# Side-chain requirements of a minibinder against a Novosphingobium monooxygenase

The target is antibiotic biosynthesis monooxygenase from Novosphingobium sp.

Target sequence: MITYIAHMRVRRENSDAYKALIDEMAANVQAHEPGVVFYESFISDSDPEAWVVIEVYRDEAAFKAHWETDYIRPSVERTKPLIEEGSLEIRRYVSP

Starting binder sequence: MSSSKTFDEELEIVKEELRKIVKEFGIKNTEEGKKRLEKEAEKLAEKLMEEEGIHPMAFMYVFDDVLAEQ

Predicted starting complex, target first:
Amino acid sequence: MITYIAHMRVRRENSDAYKALIDEMAANVQAHEPGVVFYESFISDSDPEAWVVIEVYRDEAAFKAHWETDYIRPSVERTKPLIEEGSLEIRRYVSP
Amino acid sequence: MSSSKTFDEELEIVKEELRKIVKEFGIKNTEEGKKRLEKEAEKLAEKLMEEEGIHPMAFMYVFDDVLAEQ
Repeated sequence: MITYIAHMRVRRENSDAYKALIDEMAANVQAHEPGVVFYESFISDSDPEAWVVIEVYRDEAAFKAHWETDYIRPSVERTKPLIEEGSLEIRRYVSP
Repeated sequence: MSSSKTFDEELEIVKEELRKIVKEFGIKNTEEGKKRLEKEAEKLAEKLMEEEGIHPMAFMYVFDDVLAEQ
């Protein structure tokens, strides 16, 4: 399995809009992508502007397929302006 | 080995690689040029993900900026 953990900052004024877009993506993933095991967002309980999005893929093919869907580019375009510039960090983990 | 690159470092790598493609194919900031760059970027994204661990989202972040330089 392959795990991506994305850390970002989202200002409070953008929080509702960002949540709605992530929920829309999660719904698309659930409906269309059986290779995605887990797709959810969380906020820090001590800093509500600190977000993580956790994505778990069965394999590389599932990861590649996610990034080739026709809904991924619109999602990136809409979320990019809501994320504080320079705050996005993505870490990759693989099964031992 | 793991990716030690930050996402911003990945953005810079991708930006430089897209600029090379723009120069090689003479891509202009037109609808035809955009479609050509999208096609070439898809090939490059697969290659860089496999060889360097570059996240494909990096391409979507810098694409318009590179095209606008033309």

All structures and binding outcomes described here are computational predictions, and none comes from an assay.

## 1. T30S/E42D/H55I

The binder's loop residue H55 rests against the target's Y4, F63, W67 and I90, while T30 and E42 make no stable contact. The mutant is predicted to weaken binding greatly. I55 keeps Y4 and I90 but loses F63 and W67, suggesting that a flat ring suits these aromatics better than a branched chain. A new salt bridge from binder D65 to target K80 does not compensate.

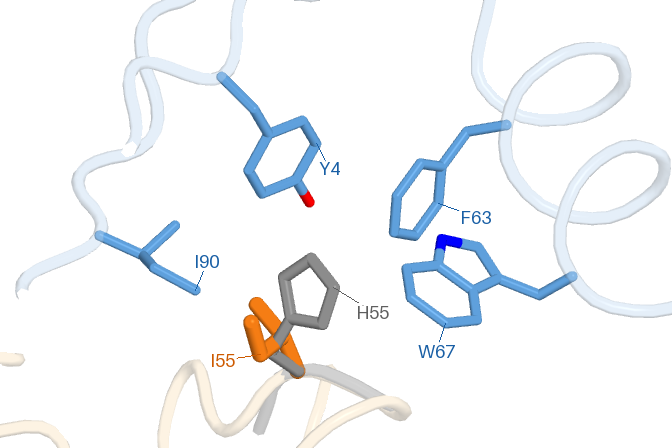
H55I near the target's Y4, F63, W67 and I90, with the old side chain gray, the new one orange and target residues blue. Dashes in these pictures mark polar contacts in a single prediction; the text counts only contacts that most of the models share.

## 2. F7Y/H55F/P56M

In helix 1, F7 lies on the target's L88 and I90, while H55 and P56 share its F63 and W67. Together these mutations are predicted to weaken binding sharply. No reliable pose emerges, so the cause is uncertain, although losing the rigid proline may loosen the start of helix 3.

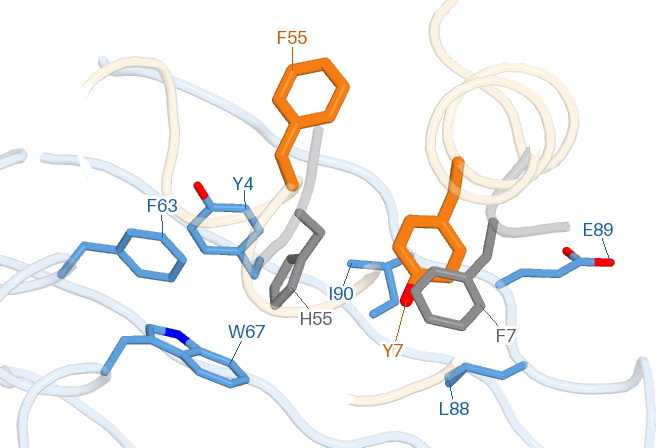
F7Y and H55F with the target's Y4, F63, W67 and L88 to I90.

## 3. E42T/E46L/Y61F

In helix 2, E46 forms a salt bridge with the target's K64, and E42 has no steady partner. Y61, in helix 3, touches the target's V76, K80 and L88. Modelled binding weakens substantially. F61 preserves the tyrosine's contacts and T42 grazes target R73, but L46 merely leans on K64, making the lost charge pair a plausible cause.

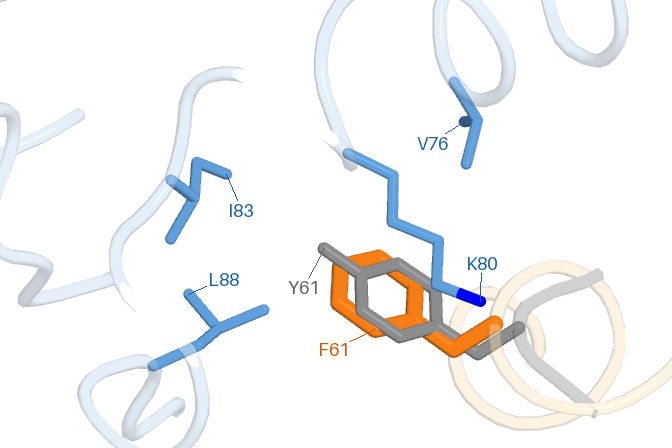
Y61F beside the target's V76, K80, I83 and L88.

## 4. F7M/D8I/E46Q

Here F7 covers the target's L88 and I90, D8 brushes its G86, and E46 pairs with its K64. The prediction is much weaker binding. The complex cannot be placed with confidence, but removing both an aromatic ring and a salt bridge could loosen separate parts of the interface.

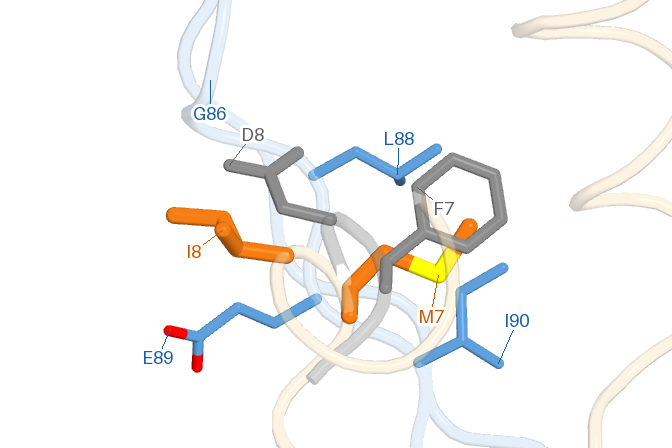
F7M and D8I near the target's G86 and L88 to I90.

## 5. F7N/E38H/E42K

Two helix 2 glutamates change along with F7: E38, which just reaches the target's R73, and E42, which lacks a stable contact. This combination is expected to weaken binding markedly. Without a dependable pose, one can only infer that polar asparagine is poor cover for the target's L88 and I90, and that a more positive helix may disfavor R73.

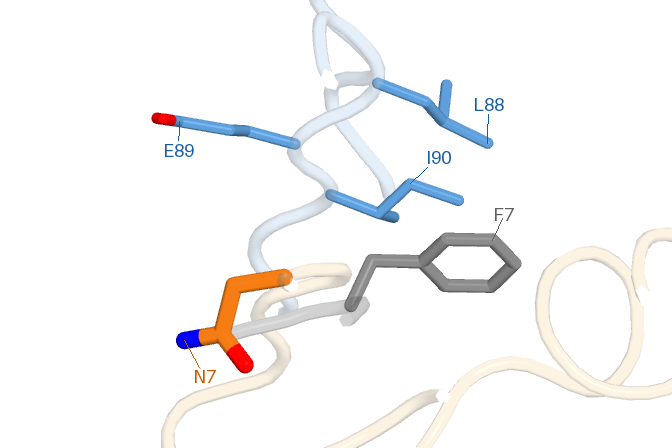
F7N facing the target's L88, E89 and I90.

## 6. F7H/E38M/Y61W

The binder's F7 and Y61 both touch the target's L88, and E38 sits at the edge of its R73. Binding is predicted to weaken considerably. No trustworthy arrangement is found. Histidine may be too polar for position 7, and the effect of tryptophan cannot be separated from the other mutations.

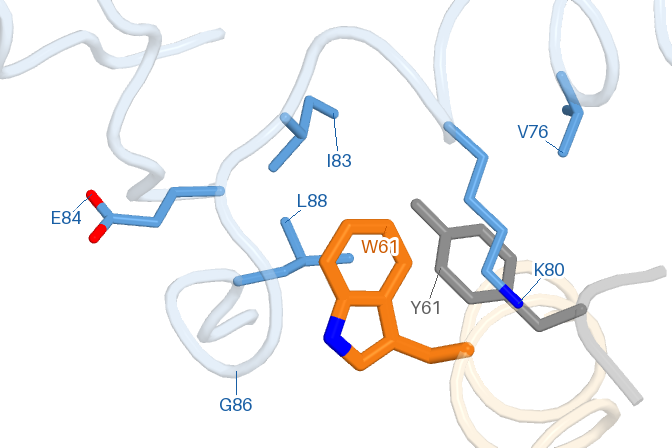
Y61W among the target's V76, K80, I83, E84, G86 and L88.

## 7. F7H/E46Q/H55K

F7 and H55 meet on the target's I90, while E46 holds its K64. The mutant is predicted to weaken binding severely. Its placement is unresolved, but lysine at position 55 would probably bring an unpaired charge into a largely aromatic patch.

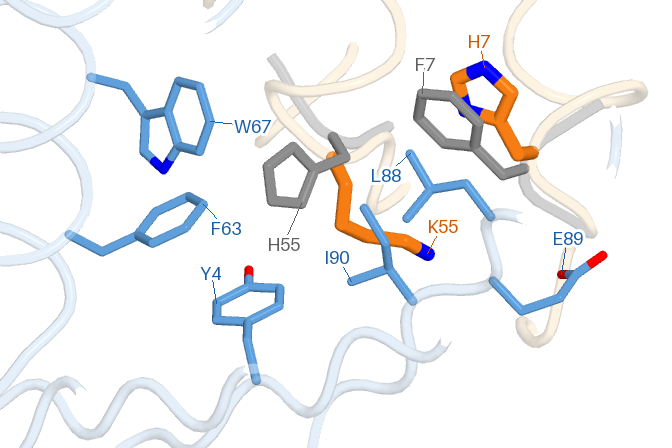
H55K and F7H, superimposed on the incumbent's pose, with the target's Y4, F63, W67 and L88 to I90.

## 8. F7A/M49K/M57T

All three original side chains make nonpolar contacts: F7 with the target's L88 and I90, M49 with its F63, and M57 with its W67 and V76. Computed binding is far weaker. No credible pose remains, perhaps because each replacement is smaller or more polar and buries the target's hydrophobic surface less well.

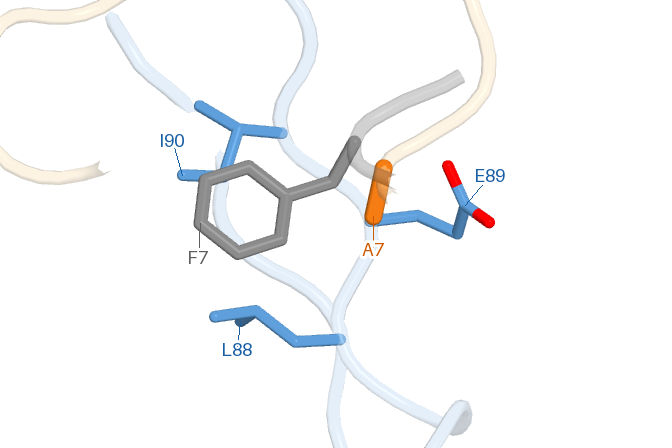
F7A, overlaid on the incumbent's pose, near the target's L88, E89 and I90.

## 9. D8N/K34R/D64N

D8 only skims the target's G86, and the binder's K34 and D64 have no lasting contacts. The mutant is predicted to strengthen binding and becomes the incumbent. N8 hydrogen-bonds to the backbone of G86, binder N64 lightly touches target E77, and R34 finds no steady partner. Amides can donate hydrogen bonds where carboxylates cannot, and may ease repulsion from the target's E77 and E89, although no single mutation can be credited.

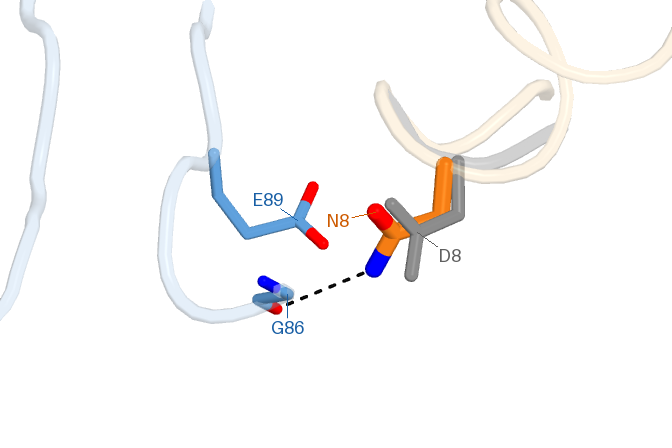
D8N beside the target's G86 and E89.

## 10. M49P/H55I/P56L

In the new incumbent, M49, H55 and P56 all touch the target's F63, and the latter two also touch its W67. A large weakening of binding is predicted. P49 and I55 lose steady contact, while L56 lies against the target's K64, W67 and E68. The binder shifts, moving F7 off target L88 and breaking the bond from N8 to G86. Proline may distort helix 2 just as the loop loses its ring.

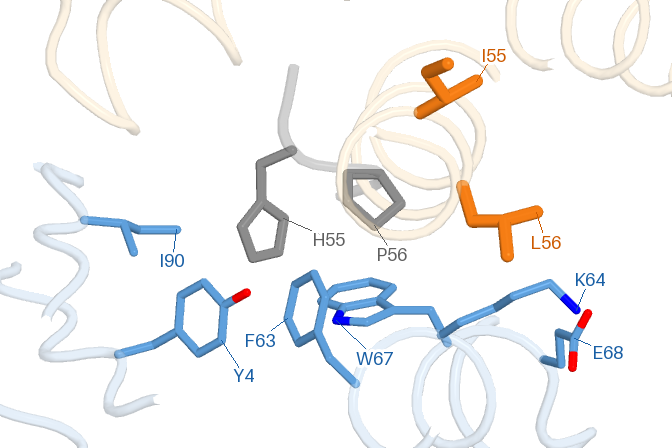
P56L and H55I with the target's Y4, F63, K64, W67, E68 and I90.

## 11. E50Y/P56K/M60L

P56 sits on the target's F63 and W67, M60 reaches its W67, I72, R73 and V76, and E50 has no stable contact. These mutations are predicted to weaken binding greatly. The pose is indeterminate, but lysine may fit poorly against the aromatic rings, and leucine may lack methionine's reach.

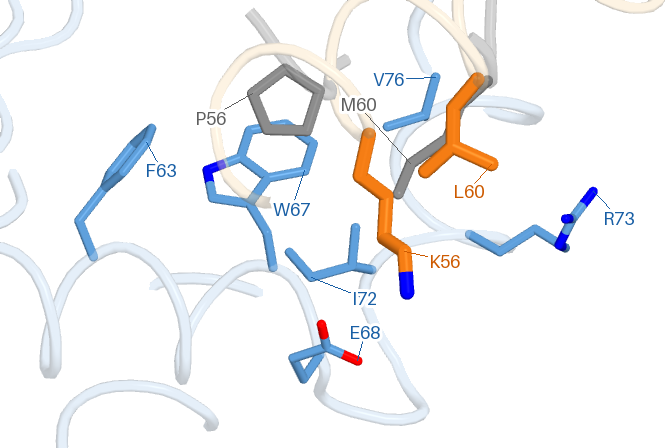
M60L and P56K near the target's F63, W67, E68, I72, R73 and V76.

## 12. M1I/T6I/P56S

M1 has no steady target contact and T6 only grazes the target's E89, whereas P56 nestles against its F63 and W67. Predicted binding again weakens sharply. No reliable complex is obtained. Since the other positions are peripheral, the loss of proline's rigid, nonpolar ring is the likeliest explanation.

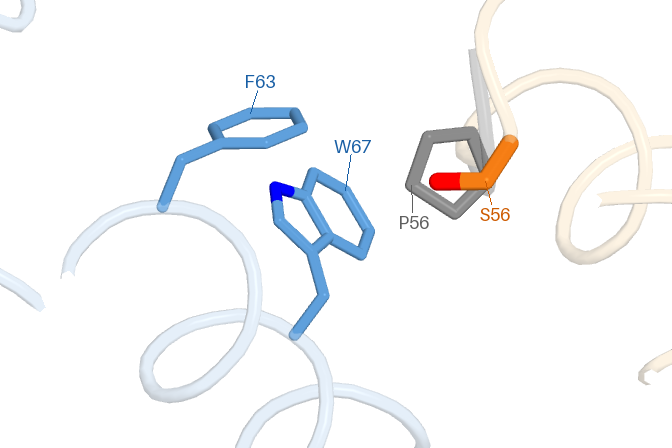
P56S facing the target's F63 and W67.

## 13. F7H/N8R/M57G

Besides covering the target's L88 and I90, F7 now has a backbone hydrogen bond to its E89. N8 bonds to target G86, and M57 touches target W67 and V76. The mutant is expected to weaken binding substantially. It has no well-defined pose; plausibly, glycine leaves a cavity and destabilizes helix 3 while the other mutations disturb helix 1's contacts.

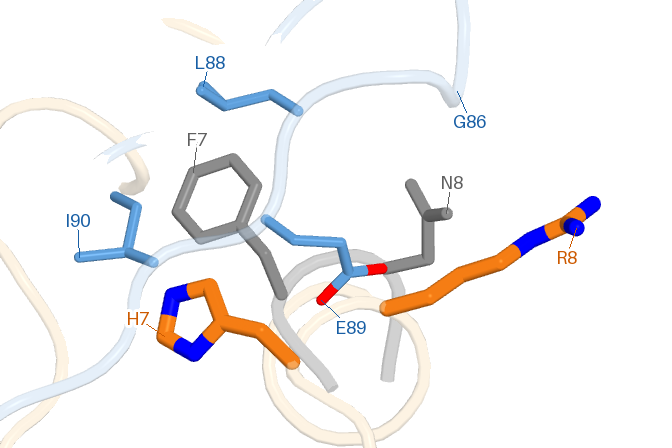
F7H and N8R, laid over the incumbent's pose, with the target's G86 and L88 to I90.

## 14. Y61L/F63L/D65E

Y61 spans the target's V76, K80 and L88 and hydrogen-bonds to K80 through the backbone. D65 forms a salt bridge with that lysine, while the binder's own F63 makes no stable contact. Binding is predicted to weaken markedly. L61 retains only its packing on K80, and E65 loses the salt bridge. Leucine seems too small for this site, and keeping the negative charge at 65 does not ensure the pairing.

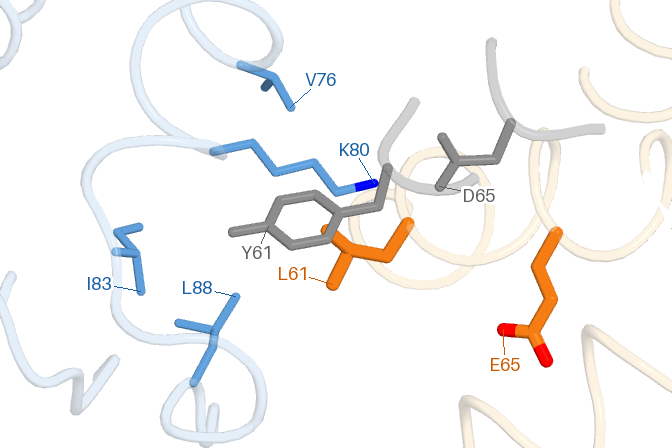
Y61L and D65E beside the target's V76, K80, I83 and L88.

## 15. M49F/M60Y/Y61W

M49 touches the target's F63, M60 lies across its W67, I72, R73 and V76, and Y61 meets its V76, K80 and L88. The mutations are predicted to strengthen binding, and this mutant takes over as the incumbent.

F49 extends to the target's E60 and K64 as well as F63. Y60 keeps the methionine's contacts and adds a hydrogen bond to the backbone of W67. W61 exchanges V76 for I83 while holding K80 and L88. Larger rings probably fill the surface more completely, though their individual contributions are unknown. The presence of Y61W here suggests that mutant 6 suffered from its other mutations.

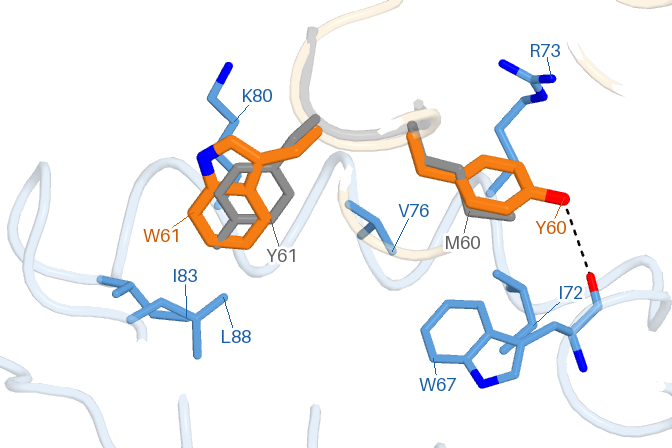
M60Y and Y61W with the target's W67, I72, R73, V76, K80, I83 and L88.

## 16. K39E/F49P/W61Y

F49 rests on the target's E60, F63 and K64, W61 lies against its K80, I83 and L88, and K39 has no steady partner. The prediction is a pronounced weakening of binding. Y61 resumes its earlier contacts, but P49 loses hold of the target, the pose shifts, and the incumbent's salt bridge from binder E38 to target R73 disappears. As in mutant 10, proline probably disrupts helix 2 while removing a hydrophobic contact.

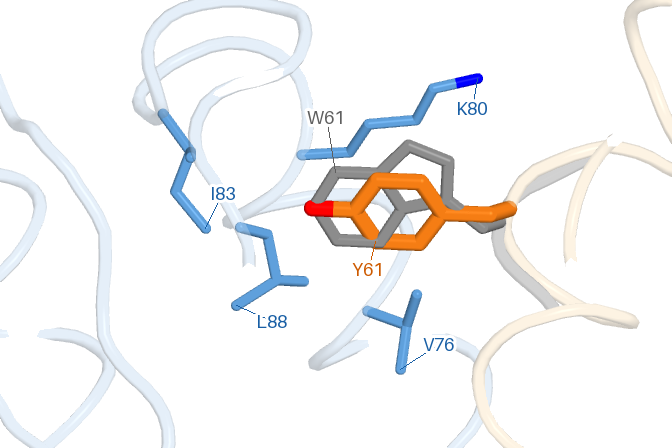
W61Y near the target's V76, K80, I83 and L88.

## What the target asks of a binder

The best design is mutant 15, which carries D8N/K34R/M49F/M60Y/Y61W/D64N. It is predicted to bind far more strongly than the starting design, with a confidently modelled interface.

Final binder sequence: MSSSKTFNEELEIVKEELRKIVKEFGIKNTEEGRKRLEKEAEKLAEKLFEEEGIHPMAFYWVFNDVLAEQ

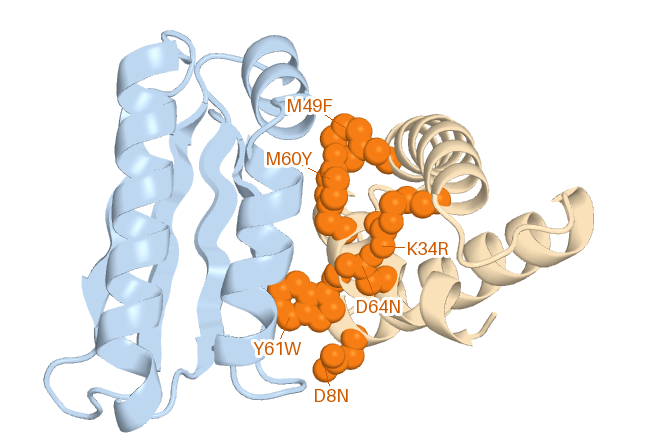
The final complex, with the target pale blue, the binder pale orange and side chains that differ from the start as orange spheres.

The predictions favor an aromatic and hydrophobic center. The binder's F7 covers the target's L88 and I90, while H55, P56 and M57 gather around the target's W67. Every mutant altering one of these four has much weaker predicted binding, although each carries other mutations too. Large rings are favored, as a group, at positions 49, 60 and 61, facing the target's F63, W67 and K80 respectively.

At the rim, the models favor amides and well-placed acids. The binder's N8 and N64 hydrogen-bond to the target's G86 and E77, and its E38, E50 and D65 pair with the target's R73, K64 and K80. Binder R34 lies near the like-charged R73, so its presence is no evidence of benefit. The predictions argue against proline at 49, small or more polar residues at 7 and 57, leucine at 61, and replacement of the histidine and proline at 55 and 56.